# An antibody Fv against a Trebonia FHA domain-containing protein

Target, from Trebonia sp., possibly a single domain: APSRPARPAPSRTLPPVPLAFPRGAGDSFTIGRSAECDLAIADMTVSRVHATLERTADGWLLTDLSSTNGTRVNGWRARGRVPVTAGDVVSFGNAQYSLRAGDRE

Starting Fv, heavy and light chains: VH: EVQLVESGAEVKKPGSSVKVSCKASGGTIDYYVFSWVRQAPGQGLEWMGGIAVVYGTTNYAQKFQGRVTITADRSTSTVYMELSGLRSEDTAVYYCARGNQPLARGPLDLWGRGTLVTVSS VL: QSVLTQPPSASGTPGQRVTISCSGSSSNIGTGKVYWYQQLPGTAPKLLIYRNNKRPSGVPDRFSGSKSGTSASLAISGLRSEDEADYYCATIDGDSDVDVFGGGTKLTVL

Predicted structure:
Amino acid sequence: APSRPARPAPSRTLPPVPLAFPRGAGDSFTIGRSAECDLAIADMTVSRVHATLERTADGWLLTDLSSTNGTRVNGWRARGRVPVTAGDVVSFGNAQYSLRAGDRE
Amino acid sequence: EVQLVESGAEVKKPGSSVKVSCKASGGTIDYYVFSWVRQAPGQGLEWMGGIAVVYGTTNYAQKFQGRVTITADRSTSTVYMELSGLRSEDTAVYYCARGNQPLARGPLDLWGRGTLVTVSS
Amino acid sequence: QSVLTQPPSASGTPGQRVTISCSGSSSNIGTGKVYWYQQLPGTAPKLLIYRNNKRPSGVPDRFSGSKSGTSASLAISGLRSEDEADYYCATIDGDSDVDVFGGGTKLTVL
């Protein structure tokens, strides 16, 4: 592999990075900048407690918690409890993730 | 499989600076938060600071504020830690580490093997 | 000068269950998620527990973590000689926004 891959030109958004669905017994998973969140994101555009990801019998639901900069799913603002699945691209402010199936454990 | 490969051991005089490198082999650093953690001989782990690489934003432990600088070069997949004004108590093994979850702080899943920096006159 | 307090040592015999405590405050353990690291002699630390009680892939289920209030605990059941190591708790302090470590516990297997 090349030792110095080409750096992309500046853009308004970052490429999505992988985010595996949480493992475990269908519990709520909090996302935000605060240390109290299950995923503590190092991004100033992310609210202290920004969103939750909830496992249900029918799959995963993503809920924006009145964040300052909003939550998007595949480019659309999330309103209410939005179903999400592997392959969806979600944004918490400027932090973009491509959702993927969780690993064992 | 990503590995973190740190620069080699160094012997430094008091008052000088050291810059330790940490190259990610087999992957990118772009979307990760990297931390530097040191361990003086016979002592515990001590977090020095970290960098969210894509944003270039740093956070330092109060003890090291003003003496430590953490930087990254995305083109070479390398993170650096520079510690200035070295004293004998800075003798330690310096580790770079990161979590597996992009942009996430907290748990450090991947560690370098450590770089011994010895400060002696 | 560790922010989180751990006993400096612990011991047990093979097969025994051993616990290692980690005491903090409302701003750190009371707020943040607790992580545990195992450091075998001469090696880099290895993540053992994250988000209070979750195990990374490859960590045996005889290691378990818990958190209550401003304290956390690591339990090792079925103690084995290869568990002889230093163990560190860690979290992010919610007020200062920095990582903090415990002072470490040297576990001796007798």
């Amino acid at each position: 592999a090349p030792s110095r891959p080409a750096r992309p030109a500046p853009s308004r958004t970052l490429p999505p990075v992988p985010l595996a669905f949480p493992r475990g017994a269908g519990d709520s998973f909090t996302i935000g900048r605060s240390a109290e969140c299950d995923l503590a994101i190092a991004d100033m555009t992310v609210s202290r407690v920004h969103a939750t990801l909830e496992r249900t019998a029918d799959g995963w639901l993503l809920t924006d918690l009145s964040s300052t900069n909003g939550t998007r799913v595949n480019g659309w603002r999330a309103r209410g409890r939005v179903p999400v699945t592997a392959g969806d691209v979600v944004s918490f402010g400027n932090a973009q993730y491509s959702l993927r199936a969780g690993d064992r454990e | 499989e990503v590995q973190l490969v740190e620069s080699g051991a160094e012997v430094k005089k008091p008052g000088s600076s050291v810059k330790v490198s940490c190259k990610a082999s087999g992957g990118t650093i772009d979307y990760y938060v990297f931390s530097w953690v040191r361990q003086a001989p016979g002592q515990g782990l001590e977090w020095m600071g970290g960098i969210a690489v894509v944003y270039g934003t740093t956070n330092y432990a109060q003890k090291f504020q003003g003496r430590v600088t953490i930087t990254a070069d995305r083109s070479t997949s390398t993170v650096y830690m520079e510690l200035s004004g070295l004293r004998s108590e800075d003798t330690a093994v310096y580790y770079c580490a990161r979590g597996n979850q992009p942009l996430a702080r907290g748990p450090l899943d991947l560690w370098g093997r450590g770089t011994l920096v010895t400060v002696s006159s | 000068q560790s922010v989180l307090t751990q006993p400096p040592s612990a011991s047990g015999t093979p097969g025994q269950r051993v616990t290692i405590s980690c005491s903090g405050s409302s701003s750190n353990i009371g707020t943040g998620k607790v992580y545990w690291y195992q450091q075998l002699p001469g090696t880099a630390p290895k993540l053992l527990i994250y988000r209070n009680n979750k195990r990374p892939s490859g960590v045996p289920d005889r290691f378990s973590g818990s958190k209550s209030g401003t304290s956390a605990s690591l339990a090792i059941s079925g103690l084995r000689s290869e568990d002889e190591a230093d163990y560190y708790c860690a979290t992010i302090d919610g007020d200062s926004d920095v990582d903090v470590f415990g002072g470490g516990t040297k576990l001796t297997v007798l």

The site combines target strands carrying V17, F29 and Y97 with loops that include L14 and R33 to D43. CDR-H3 lies along target A40 to A42, while the light chain faces A35, E36 and D38. Numbering is sequential along each chain, not by an antibody scheme.

All structures and binding outcomes here are computed, not measured. Each round modifies the reference, the best design so far.

## The heavy-chain loops and their light-chain neighbours

Round 1 evaluates heavy-chain P102E+A104L, which is predicted to hurt binding badly. In the reference, P102 rests on target V17 and makes a backbone hydrogen bond to target Y97, while A104 grazes L39 and A40. The variant has no reliable pose. Charge on a nonpolar patch or added bulk could be responsible.

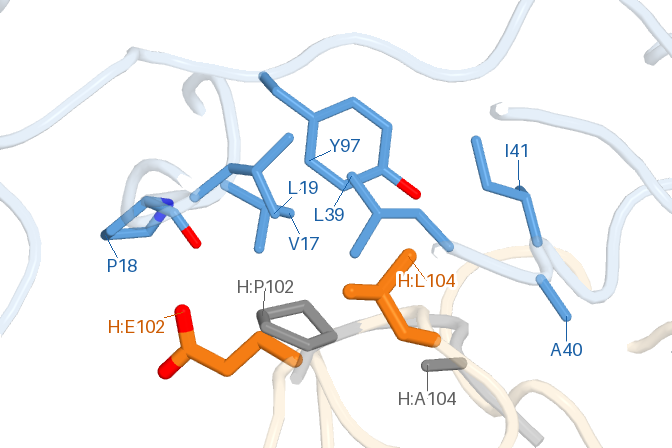
Heavy-chain P102E+A104L near target V17, L39, A40 and Y97, with old side chains gray, new ones orange and target residues blue. These views use one predicted model apiece and draw its polar contacts as dashes; the text counts only contacts that most of the models share.

In round 2, modelling heavy-chain Y31N + light-chain P56S suggests much poorer binding. Y31 covers target P15 and V17, whereas P56 only brushes E105. The model cannot place this variant with confidence, but losing the ring's nonpolar cover is a plausible cause.

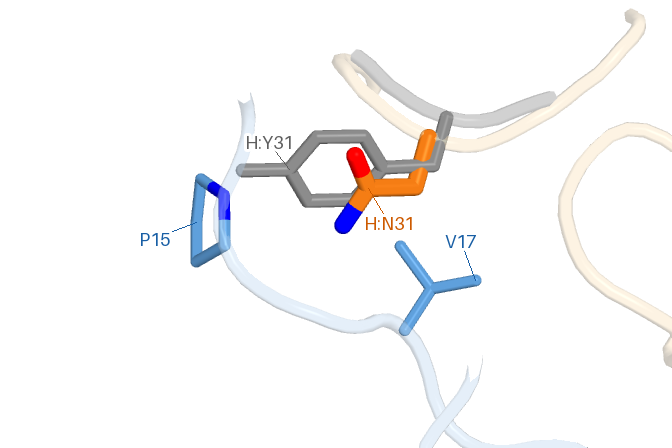
Heavy-chain Y31N beside target P15 and V17.

Round 3's heavy-chain Y55S helps predicted binding and becomes the reference. Serine gives up tyrosine's contacts with target L14 and D43. However, heavy-chain Q101 gains a hydrogen bond to the target P18 backbone, and L103 now meets target V17 and Y97, so CDR-H3 may be settling more closely.

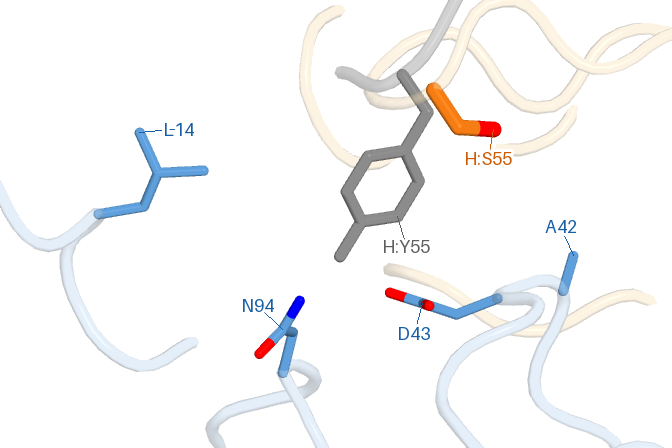
Heavy-chain Y55S near target L14, A42 and D43.

Round 4, heavy-chain S55Y + light-chain G94N, computes as far worse than the reference. Tyrosine regains target D43, and asparagine hydrogen-bonds to S34 and R48 where glycine only skimmed A35. These added contacts do not explain the drop.

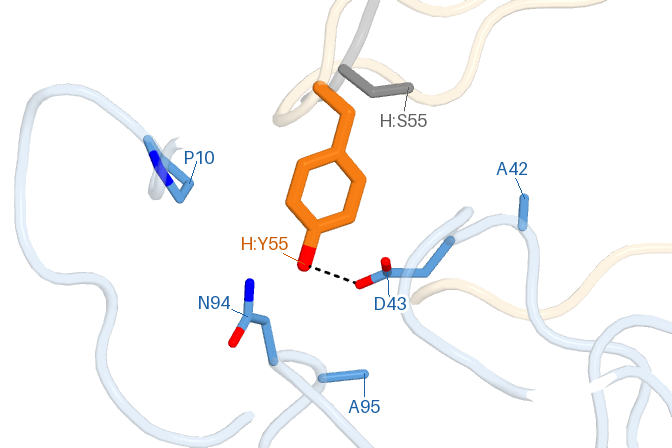
Heavy-chain S55Y near target A42 and D43.

## The flanks of the site and CDR-H3

For round 5, light-chain K54R+D97Y, predicted affinity goes up, and both swaps are kept. R54 turns a glancing contact into a hydrogen bond with the target R23 backbone. Light-chain Y97 replaces an aspartate that had no steady partner, bonding to the target R33 backbone and lying against A35. Either may account for the gain.

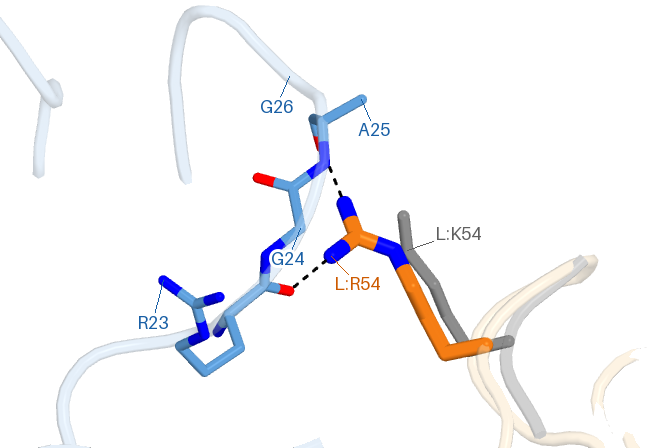
Light-chain K54R beside target R23, G24 and A25.

In round 6, the model says heavy-chain Y31I+S55Y+R105Y likely enhances binding, and all three carry forward. I31 keeps target V17 but lets go of L14. Y55 contacts A42 and hydrogen-bonds to D43, while Y105 preserves the backbone bond to A40 and adds packing on A42. Light-chain Y97 also settles against target R33. Tyrosine at heavy-chain 55 thus fits a better design despite round 3, suggesting its value depends on context.

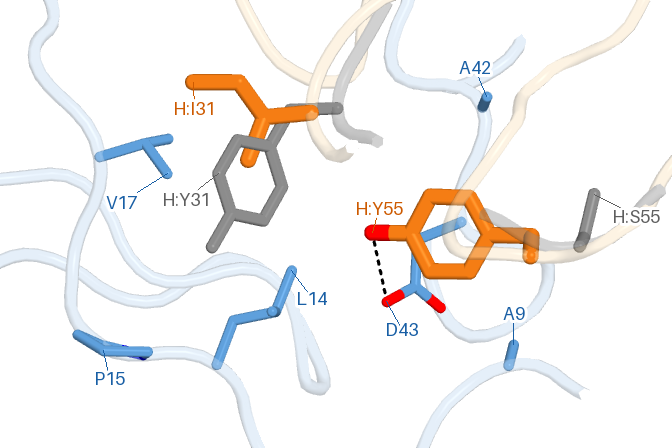
Heavy-chain Y31I+S55Y near target L14, V17, A42 and D43.

Round 7 tests heavy-chain A52L+Y105K + light-chain Y50P, which is predicted to hurt binding severely. A52 and Y50 have only marginal target contacts, while Y105 engages A40 and A42. No dependable pose emerges. Removing that ring, crowding CDR-H2 or putting proline into the framework could each contribute.

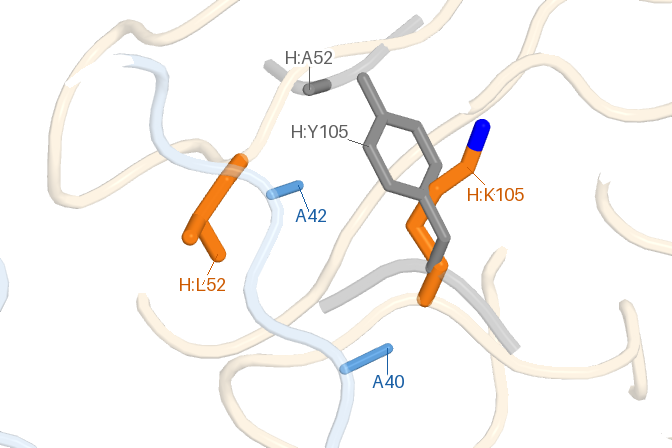
Heavy-chain A52L+Y105K beside target A40 and A42.

Modelling round 8, heavy-chain A104T + light-chain R54K, suggests far weaker binding. Threonine presses on target L39, A40 and I41, which alanine only grazes. Lysine trades R54's salt bridge with target D27, present in this reference, for contacts with A25 and E105. Light-chain R51 also loses its bridge to D38. Crowding or lost charge pairs may be the cost.

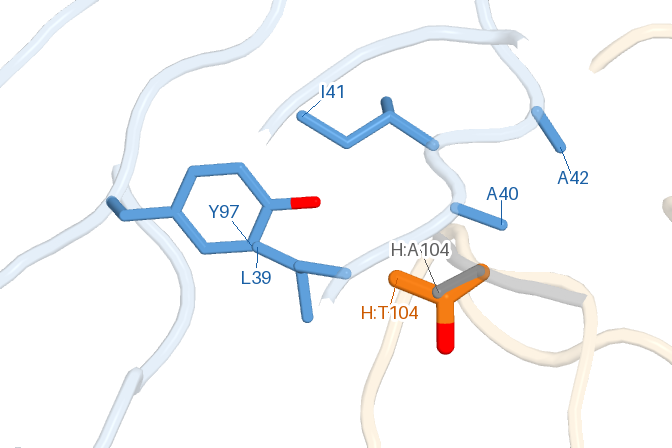
Heavy-chain A104T against target L39, A40 and I41.

Round 9's heavy-chain L103F + light-chain Y97F sharply lowers predicted binding, leaving no trustworthy pose. L103 sits against target V17 and Y97 and pairs its backbone with A42, a fit that a ring might disturb. The light-chain swap removes the hydroxyl that probably bonds to the target R33 backbone.

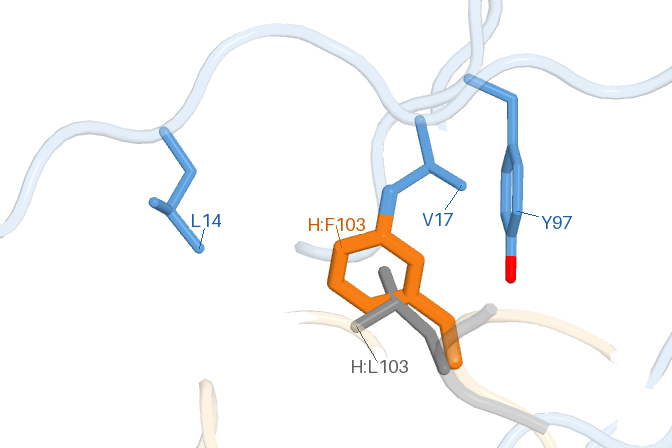
Heavy-chain L103F near target L14, V17 and Y97.

Round 10, heavy-chain I31N + light-chain D93E+D95N, computes as much worse than the reference. N31 still touches target V17, but with a polar side chain, and E93 loses aspartate's faint contact with A35. Neutralizing D95 removes its salt bridge with target R48, and light-chain Y97 slips off A35. The lost bridge and poorer nonpolar match are both suspects.

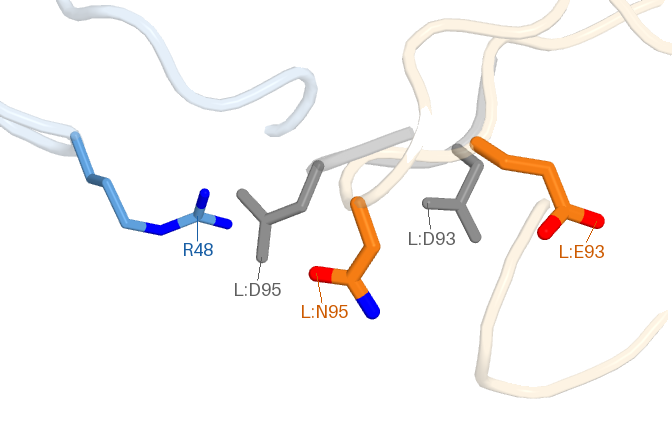
Light-chain D93E+D95N near target R48.

## Around target L14, V17 and E36

With round 11, heavy-chain V54W + light-chain T31K, predicted affinity rises, giving a new reference. Tryptophan extends valine's contact with target L14 to R12, adding a backbone hydrogen bond there. Lysine converts threonine's hydrogen bond with E36 into a salt bridge, suiting this acidic loop. Heavy-chain I31 and A104 gain packing on target L14 and L39 respectively, though L103 leaves target Y97. The swaps' separate effects are unknown.

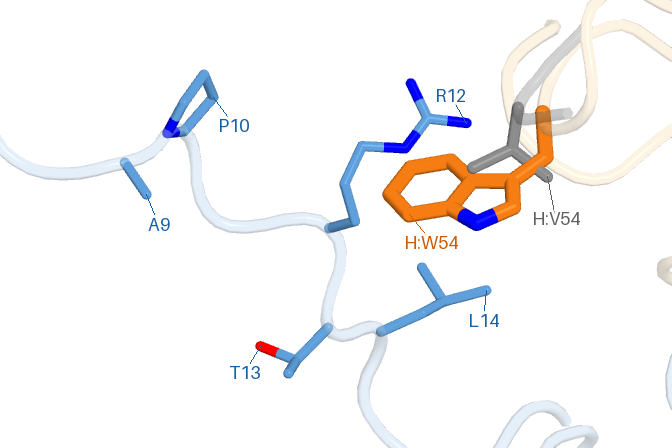
Heavy-chain V54W beside target R12, T13 and L14.

According to the model, round 12's heavy-chain P102V + light-chain R51N+G94I likely diminishes binding greatly. P102 lies on target V17 and P18, R51 contacts F29 and pairs with D38, and G94 skims the S34 loop. The variant's placement is uncertain. Losing proline's rigidity or arginine's charge might explain the result.

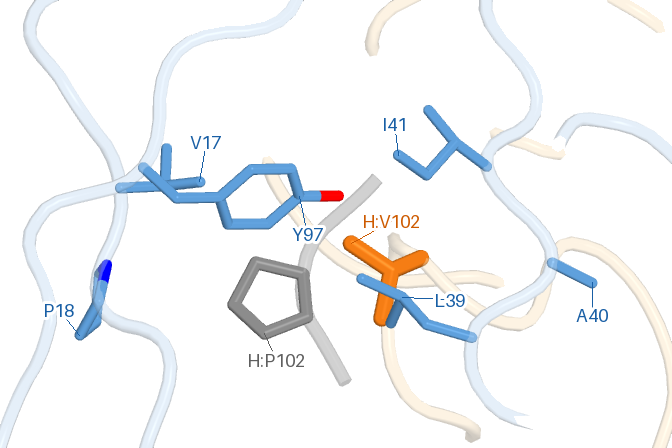
Heavy-chain P102V, laid onto the reference pose, near target V17, P18 and Y97.

Round 13 evaluates heavy-chain A104S + light-chain K31I+Y97D, which is predicted to hurt binding. Serine exchanges packing on target L39 for a hydrogen bond to the A40 backbone. I31 forfeits the E36 salt bridge, and D97 loses the grip on R33 and most contact with A35. Heavy-chain D30 and Q101 gain bonds to target R12 and P18, but these apparently cannot compensate, especially as heavy-chain P102 and light-chain D95 lose theirs.

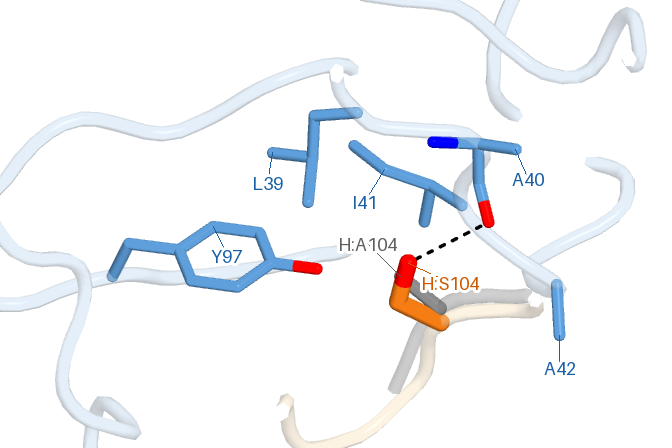
Heavy-chain A104S near target L39, A40 and I41.

## Along the target loop from R33 to D43

Modelling round 14, light-chain G94D, suggests essentially unchanged binding, so the reference stays. Where glycine barely reaches, aspartate hydrogen-bonds to target S34 and A35 and pairs with R48. It also sits near the like-charged E36, and light-chain K31 and D95 both lose their salt bridges. The gains and losses appear to cancel.

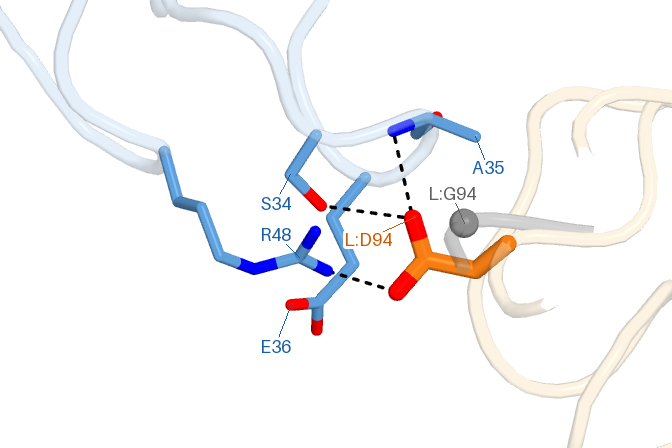
Light-chain G94D among target S34, A35, E36 and R48.

Round 15's light-chain I92L+G94D is also neutral for predicted binding and is not kept. D94 makes the same trade, and leucine rests on target A35 as isoleucine does. Light-chain Y97 gives up A35 and bonds to R48. Compared with round 14, this suggests that position 92 accepts either aliphatic side chain.

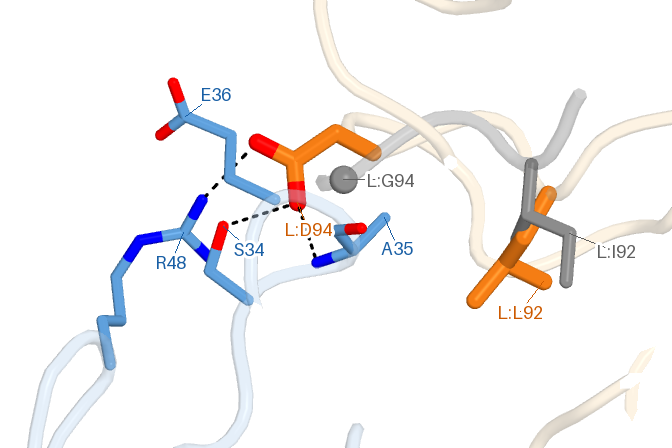
Light-chain I92L+G94D near target S34, A35, E36 and R48.

Round 16, heavy-chain Q101M+L103W + light-chain K33Y, computes as far worse, with no settled pose. In the reference, Q101 contacts target L39, L103 fits against L14 and V17, and K33 pairs with D38. As in round 9, a ring at 103 may be too large, though the lost positive charge could matter as much.

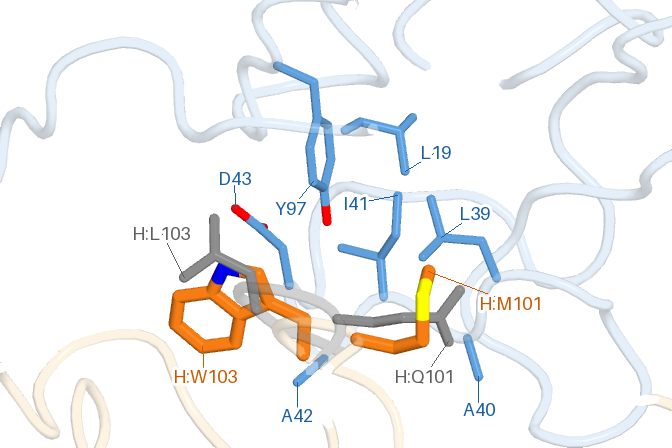
Heavy-chain Q101M+L103W, laid onto the reference pose, near target L39, I41 and A42.

For round 17, heavy-chain Y55L + light-chain R51I+Y97F, predicted affinity falls steeply. Each new residue keeps some packing but drops a polar bond: L55 to target D43, I51 to D38 and F97 to R33. Light-chain K31 also loses its E36 bridge, among other shifts. Nonpolar contact alone seems insufficient across these positions.

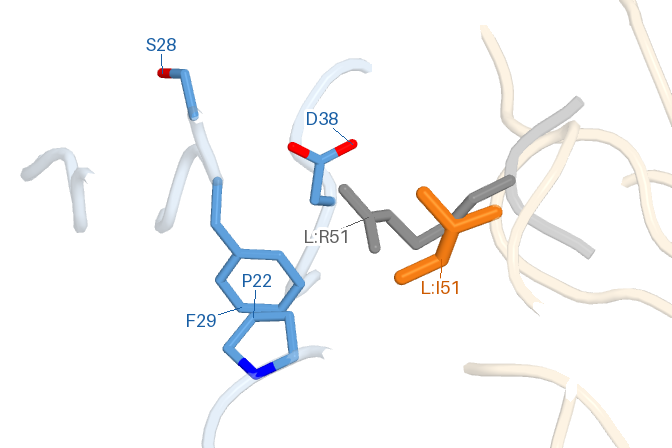
Light-chain R51I beside target F29 and D38.

## The resulting interface

The best design comes from round 11 and carries heavy-chain Y31I+V54W+R105Y and light-chain T31K+K54R+D97Y. It is predicted to bind far better than the start, with a confidently modelled interface.

Final Fv: VH: EVQLVESGAEVKKPGSSVKVSCKASGGTIDIYVFSWVRQAPGQGLEWMGGIAVWYGTTNYAQKFQGRVTITADRSTSTVYMELSGLRSEDTAVYYCARGNQPLAYGPLDLWGRGTLVTVSS VL: QSVLTQPPSASGTPGQRVTISCSGSSSNIGKGKVYWYQQLPGTAPKLLIYRNNRRPSGVPDRFSGSKSGTSASLAISGLRSEDEADYYCATIDGDSYVDVFGGGTKLTVL

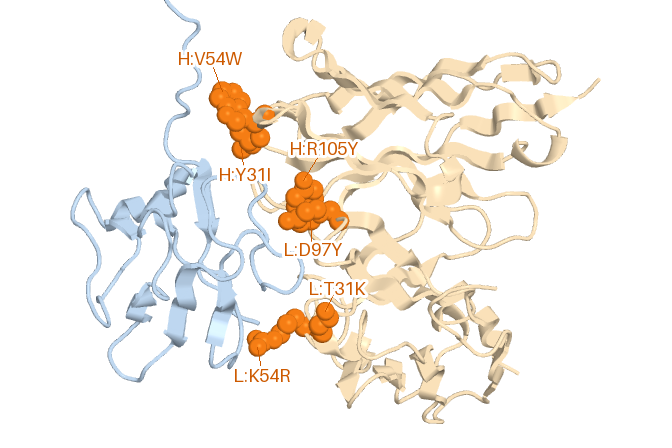
The final complex, with the target pale blue, the binder pale orange and side chains that differ from the start as orange spheres.

Most swaps come in groups, so preferences at single positions are inferences. On the heavy chain, the predictions favor nonpolar cover for target L14 and V17 from I31, W54, P102 and L103. They favor a small A104 beside target L39, backbone bonds from L103 and Y105 to A42 and A40, and, in this setting, Y55 reaching D43.

On the light chain, they favor positive K31, K33 and R51 facing target E36 and D38, and negative D95 facing R48. Arginine is retained at 54, an aliphatic residue at 92 covers target A35, and tyrosine at 97 supplies both packing and a hydrogen bond to R33.

The predictions argue against rings at heavy-chain 103, replacing heavy-chain P102 or A104, asparagine at heavy-chain 31, and removing the light chain's charge pairs. Added contacts offer no expected benefit when they merely displace existing ones.